# Side chains at the interface of a minibinder and a putative phage metallopeptidase

The target was a putative phage metallopeptidase domain-containing protein. Its binding site combined an exposed β-strand near the N-terminus with a neighboring helix that presented hydrophobic side chains.

Target sequence: MSAVFFEEAPEVREIAERIIDKHHPHLKDAKGVIGYYFRDGNSDWAGKAKKCTAFERHVTDYMLFVFINKDAWRVFTPDQRQALVDHELCHFKRKSERVWNEEKKVWEDKYDPANASESWQMREHDVEEFSEIIQRHGLWETGIERFAVAVREADYQMDLEDYEREQLRAVK

Starting sequence of the 65-residue minibinder: MTEFERLPEDEQRRVIQRALTEARDGFFGGAEPGESFMLSDSTFKRLLSNPNMRAFAAAWLASQQ

Structure prediction before any mutation:
């Protein structure tokens, strides 16, 4: 007999809520509807985001779950842990509309209510493709193009940190 | 006061774990055949504090008679 062990993950919540404040404005007033759990058992993923079923909402009062593979978490560096959590939060899409704010004279995003299941959708990754298809046909679809741009920008941003360290070392 | 509510807390934990393992719609992605859900103390206590979880567990336990 085997078991799947579930444990509340307050460490993950702390990281996630900081990331939400920085990068996920559509989640900012919805922190309380997301449940974070470590899952300990056989799995082939490091993290998993899901929208709660009606039953899960009924018995937990959450709308969304983030599961983190405990074995993966133990071996991840702090940077990897942040990237993993940010990745899972990217799966949560919230319905919104543009509304006119008469007091401020600007258009603003008005997000659908955090505690309504209809407000939430699951967003898929930008790309899923075989490497030989990219070799044969290039950046043939918009999601692949966006991904390629993000890769170039990430290398530039990472190189900035390394560049600064190398500049310090080069000054003898 | 239901039969579930009369149980000691360690028995309530076993009932909740069994009821969730067998839940028709799947819980936490569902259990594979031959798997059972195990809950940490903190997860169990949070679920136990939810009135809907308590009602579900009570109904499940009654169905086992």

The binder paired a short strand with target residues S2, V4 and F6, while its helices and a loop gathered around the target helix at F55 to T60. All structures and binding outcomes here came from computation, and none was measured.

Each variant was compared with the parent sequence, meaning the best design up to that point. Mutations always refer to the binder.

## L47F

L47, in the binder's second helix, only grazed target V59 and T60. Predicted affinity after L47F stayed about level with the parent's. The ring settled against T60, but binder N50 lost its packing against V59, so the changes may have offset each other. Leucine stayed.

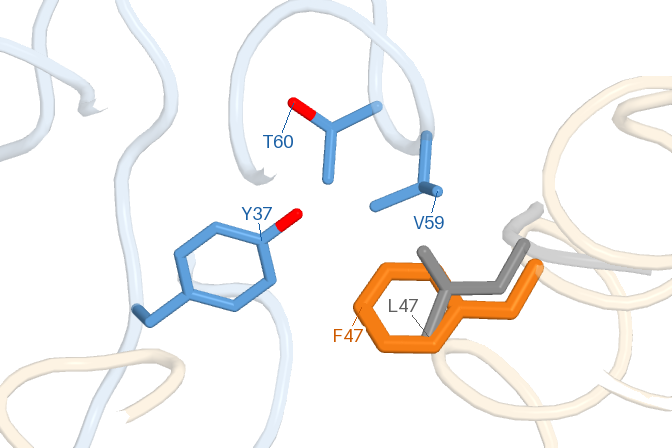
L47F beside target Y37, V59 and T60, with the old side chain in gray, the new one in orange and target residues in blue. Each close-up shows one of several predicted models, with close polar atoms joined by dashes; the discussion ignores those that don't recur across predictions.

## T43V

T43, also in the second helix, hydrogen-bonded to the backbone of target E8. T43V made the modelled interaction far stronger, and the variant became the parent sequence.

Valine resembles threonine in shape, with a methyl in place of the hydroxyl. It gave up the hydrogen bond and nestled against target E7, E8 and Y37, while binder S36, S42 and L47 gained packing of their own. This spot probably suited a small nonpolar group better than a partly buried hydroxyl.

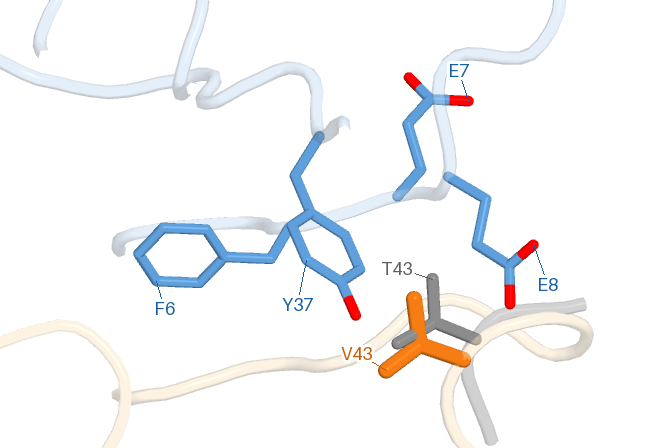
T43V with target F6, E7, E8 and Y37.

## F28S

Binder loop residue F28 sat among the target aromatics F6, Y37, F65 and F67, with its backbone hydrogen-bonded to E56. The F28S variant was predicted to be a weaker binder and was set aside. Serine kept the backbone bond and added hydrogen bonds to target K50 and E56, but these apparently could not repay the loss of a buried ring.

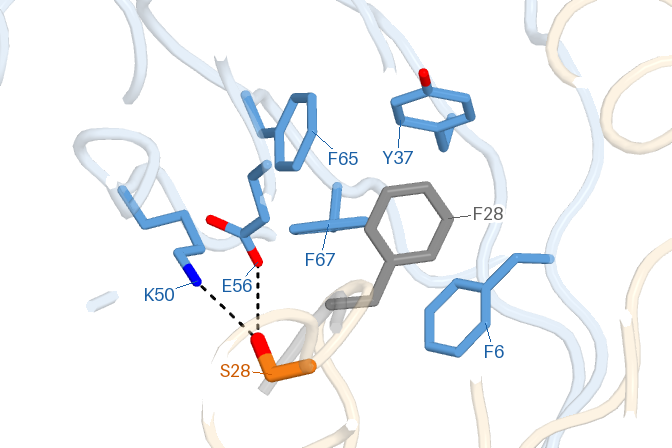
F28S among target F6, Y37, K50, E56, F65 and F67.

## S40V

S40, just past the binder's strand, touched target F5 and E7 and shared a backbone hydrogen bond with F6. The computed effect of S40V on binding was unfavorable, so serine stayed. Valine preserved the backbone bond but leaned on F6 and E7, leaving F5. A side chain that branches so near the backbone may have fitted this spot awkwardly.

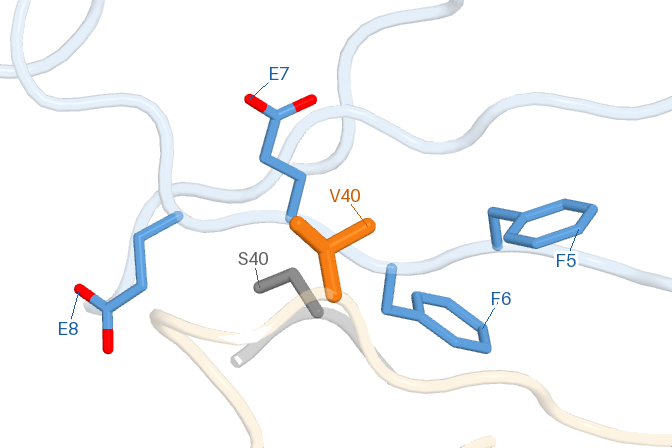
S40V alongside target F5, F6, E7 and E8.

## L20F and M53V

L20 in the binder's first helix rested on target F55, and M53 in its third helix on V59. With L20F and M53V together, predicted affinity fell sharply, and neither was kept.

F20 reached both F55 and V59, and V53 still met V59, but binder S42, L47 and N50 lost packing. Enlarging one side chain while shortening another may have shifted the helices, though neither mutation could be blamed individually.

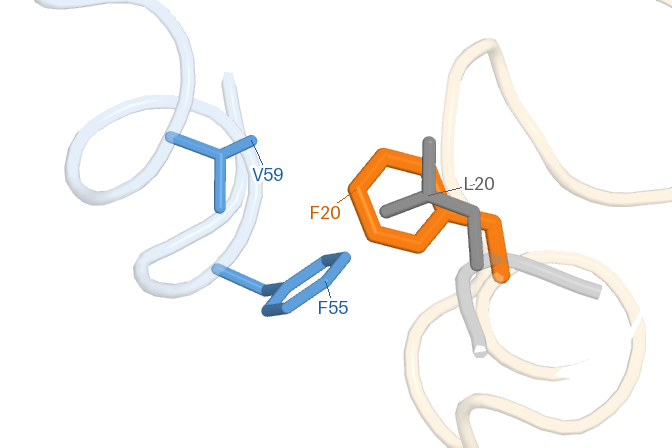
L20F with target F55 and V59.

## F27V and F28L

This variant shrank two neighbors in the binder's loop. F27 had covered target F55, E56, V59 and T60, while F28 occupied the aromatic cluster. Computed affinity after F27V and F28L decreased greatly, and the parent sequence stood.

V27 touched only F55, L28 kept the partners of the old ring, and binder S36, S42 and L47 lost packing. Two smaller side chains may have filled the site poorly, but their effects could not be separated.

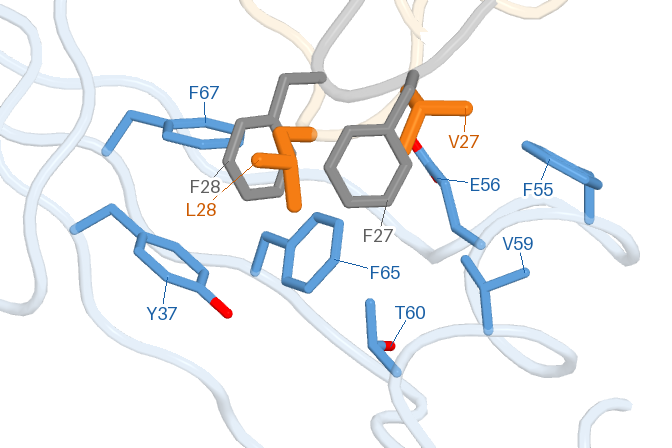
F27V and F28L amid target Y37, F55, E56, V59, T60, F65 and F67.

## F37V and F56Y

F37 on the binder's strand contacted target F6, and F56 in its third helix contacted target F55. Together, F37V and F56Y strengthened the predicted interaction, and both entered the parent sequence.

Each new residue kept the same partner. Target R39 gained a hydrogen bond to the backbone of binder G30 and a salt bridge to binder E35. Those links may have helped, as may valine's preference for strands, but neither mutation was tested alone.

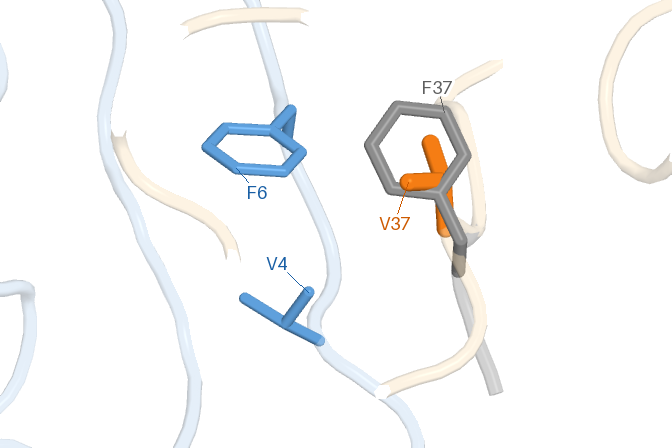
F37V next to target V4 and F6.

## S36T

Binder strand residue S36 made backbone hydrogen bonds with target S2 and V4 and touched A3. The S36T variant was modelled as an about equally effective binder and was not adopted. Threonine lost the A3 contact but kept the strand pairing, which probably mattered more.

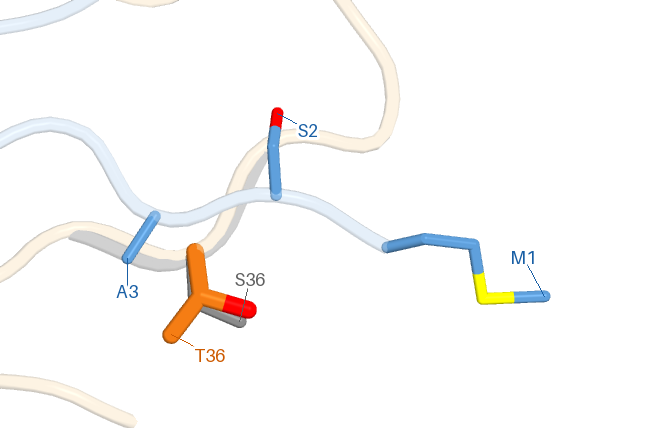
S36T beside target M1, S2 and A3.

## F27R

F27R put a long, positively charged side chain in place of the loop ring lying across target F55, E56, V59 and T60. Its predicted effect on binding was favorable, and it joined the parent sequence.

Arginine itself only brushed E56, with no salt bridge. The larger change was next door, where binder F28 moved away from target Y37 and F65 and onto V59 and T60, giving up its backbone bond to E56. The backbone of binder G29 also bonded to target R39. The benefit therefore seemed to come indirectly, from a rearranged loop.

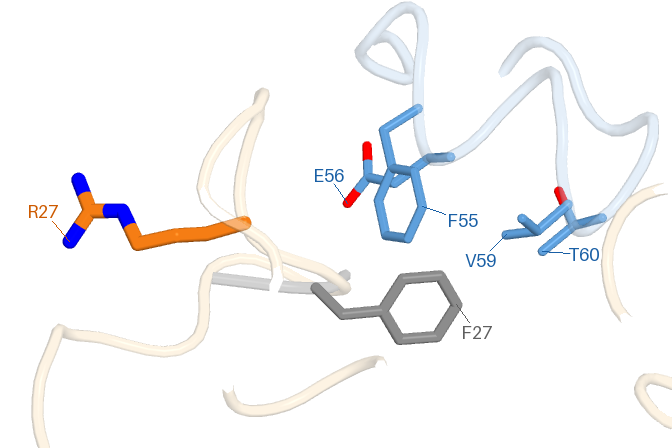
F27R with target F55, E56, V59 and T60.

## M38S and S42Y

Binder M38 paired its backbone with target V4 and F6 and laid its side chain on F5, while S42 in the second helix touched target E8. When M38S and S42Y were introduced, expected affinity plunged, and both were dropped.

No reliable bound structure emerged, so the new contacts were unknown. Uncovering F5 or crowding E8 with a bulky ring could each have contributed.

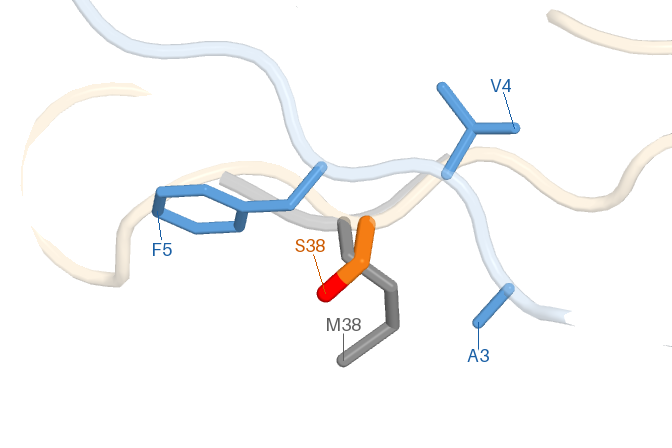
M38S alongside target A3, V4 and F5.

## S40Y

S40Y placed a large aromatic where the binder's serine touched target F5 and E7 and hydrogen-bonded to the F6 backbone. Predicted affinity was roughly maintained, leaving the parent sequence unchanged. Tyrosine kept the backbone pairing and lay against F5, F6 and E7. Size alone was thus unlikely to explain the earlier result with valine.

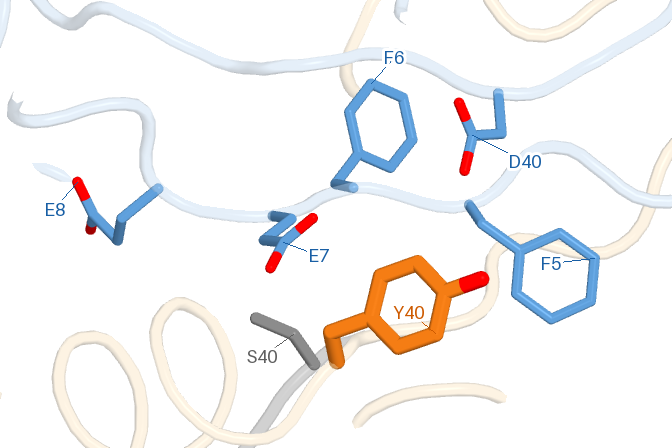
S40Y near target F5, F6, E7, E8 and D40.

## L20Q

L20Q replaced the first-helix leucine resting on target F55 with a polar amide of similar size. It made the computed interaction far weaker and was discarded. The binder could no longer be placed on the target with confidence. Leucine probably supplied a fitted hydrophobic surface for F55, and it may also have supported the binder's own fold.

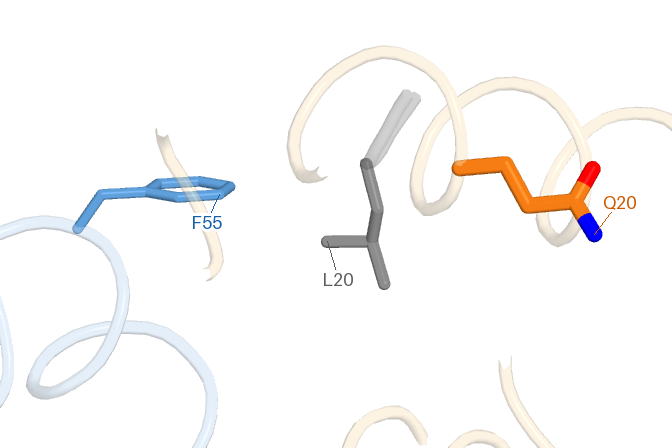
L20Q laid onto the parent's pose, with target F55.

## G30V

Binder loop residue G30 used its backbone to hydrogen-bond with target R39. The G30V variant was predicted to be a much weaker binder, and glycine stayed. The bound arrangement was too uncertain to interpret. Glycine allows backbone angles and close approaches that valine does not, so the loop may have lost the shape that met R39.

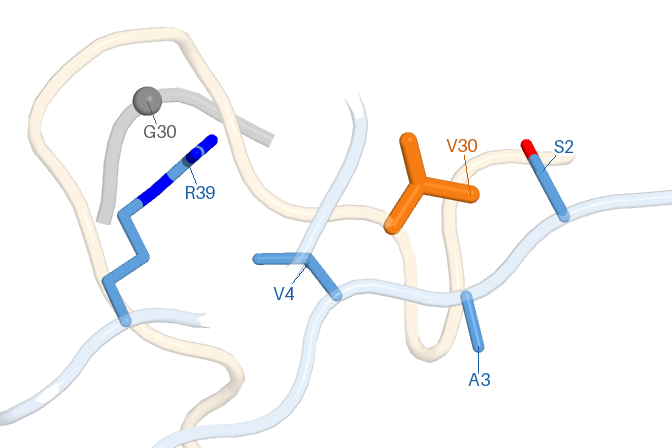
G30V overlaid on the parent's pose, near target S2, A3, V4 and R39.

## F28I and R46V

In the parent sequence, F28 contacted target F6, F55, V59 and T60, and second-helix R46 lay against target E8 in a salt bridge. The modelled effect of F28I with R46V was strongly unfavorable, and neither was retained.

The prediction gave no dependable complex. Valine cannot form the salt bridge and isoleucine lacks the flat ring, so either loss, or both, could have been responsible.

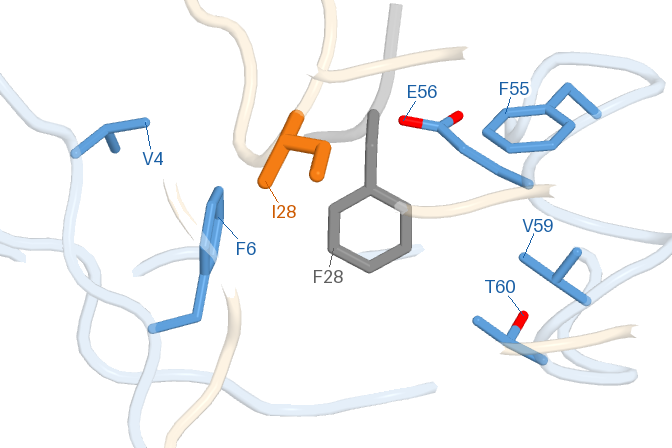
F28I laid onto the parent's pose, among target V4, F6, F55, E56, V59 and T60.

## S36V

S36V removed the hydroxyl from the binder strand residue that paired with target S2 and V4 and touched A3. Predicted affinity held about steady, and serine remained. Valine kept those contacts and also reached target M1. As with threonine, the result suggested that this position worked mainly through its backbone.

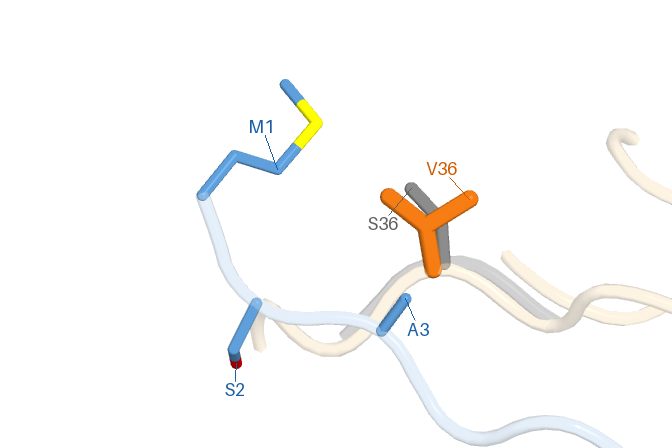
S36V beside target M1, S2 and A3.

## S40I

S40I returned to the binder serine that lay by target F5 and E7 and bonded to the F6 backbone. Computed affinity decreased relative to the parent sequence, which was kept.

Like valine, isoleucine retained the backbone pairing and contacted F6 and E7 but lost F5. Both residues branch at the β-carbon, whereas serine and tyrosine do not. That branching plausibly cost the F5 contact.

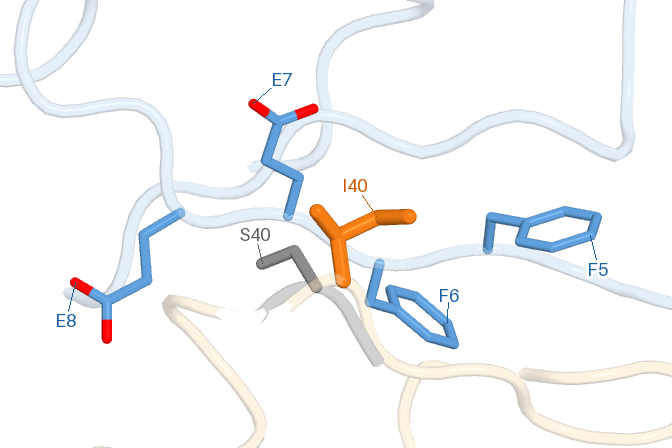
S40I alongside target F5, F6, E7 and E8.

## A23R and R46I

Binder loop residue A23 was tucked against target F55, and binder R46 formed the salt bridge with target E8. Together, A23R and R46I made the predicted interaction far weaker, and the pair was rejected.

There was no trustworthy pose to inspect. Arginine may have been too large for alanine's space, and isoleucine removed the charge facing E8, but the share of each remained unknown.

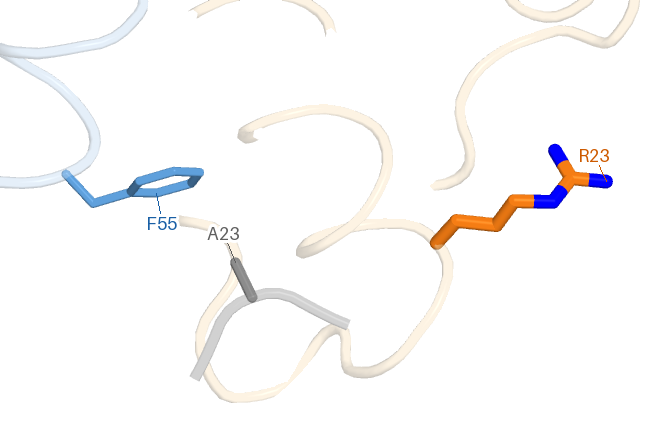
A23R overlaid on the parent's pose, with target F55.

## The best design

The top-ranked design carried F27R, F37V, T43V and F56Y. It was predicted to bind far better than the starting sequence, and its interface was modelled with confidence.

Final sequence: MTEFERLPEDEQRRVIQRALTEARDGRFGGAEPGESVMLSDSVFKRLLSNPNMRAYAAAWLASQQ

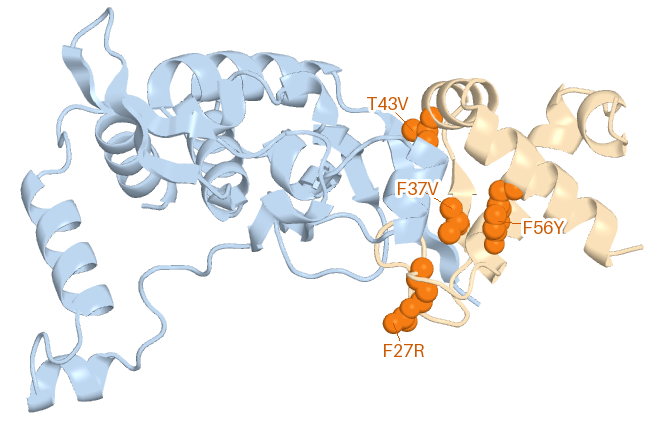
The whole final complex, with the target in pale blue, the binder in pale orange and side chains that differ from the start as orange spheres.

## What this target wants from a binder

Along the target's exposed strand, the predictions favored backbone pairing from binder positions 36, 38 and 40 to S2, V4 and F6. Position 36 accepted serine, threonine or valine. Position 40 did best with serine or tyrosine, which kept contact with target F5, and worse with β-branched valine or isoleucine. The clearest gain came from a small hydrophobic valine at 43, against target E7, E8 and Y37.

Around the target helix, the predictions favored leucine at binder position 20 against F55, and phenylalanine at 28 bridging to target F6. Polar replacements were costly at both. The same loop did better with arginine than phenylalanine at 27, and far better with glycine than valine at 30, where the backbone met target R39.

The best design also placed A23 and Y56 on target F55, V37 on target F6, M38 on target F5, M53 on target V59 and R46 opposite target E8. These positions changed only in pairs, so their individual needs were less certain. Binder N50 and N52, never mutated, added hydrogen bonds around the end of the target helix. Overall, the predictions favored keeping this fitted hydrophobic surface and its polar rim, and avoiding mutations that restricted the glycine loop or traded its remaining ring for hydrogen bonds.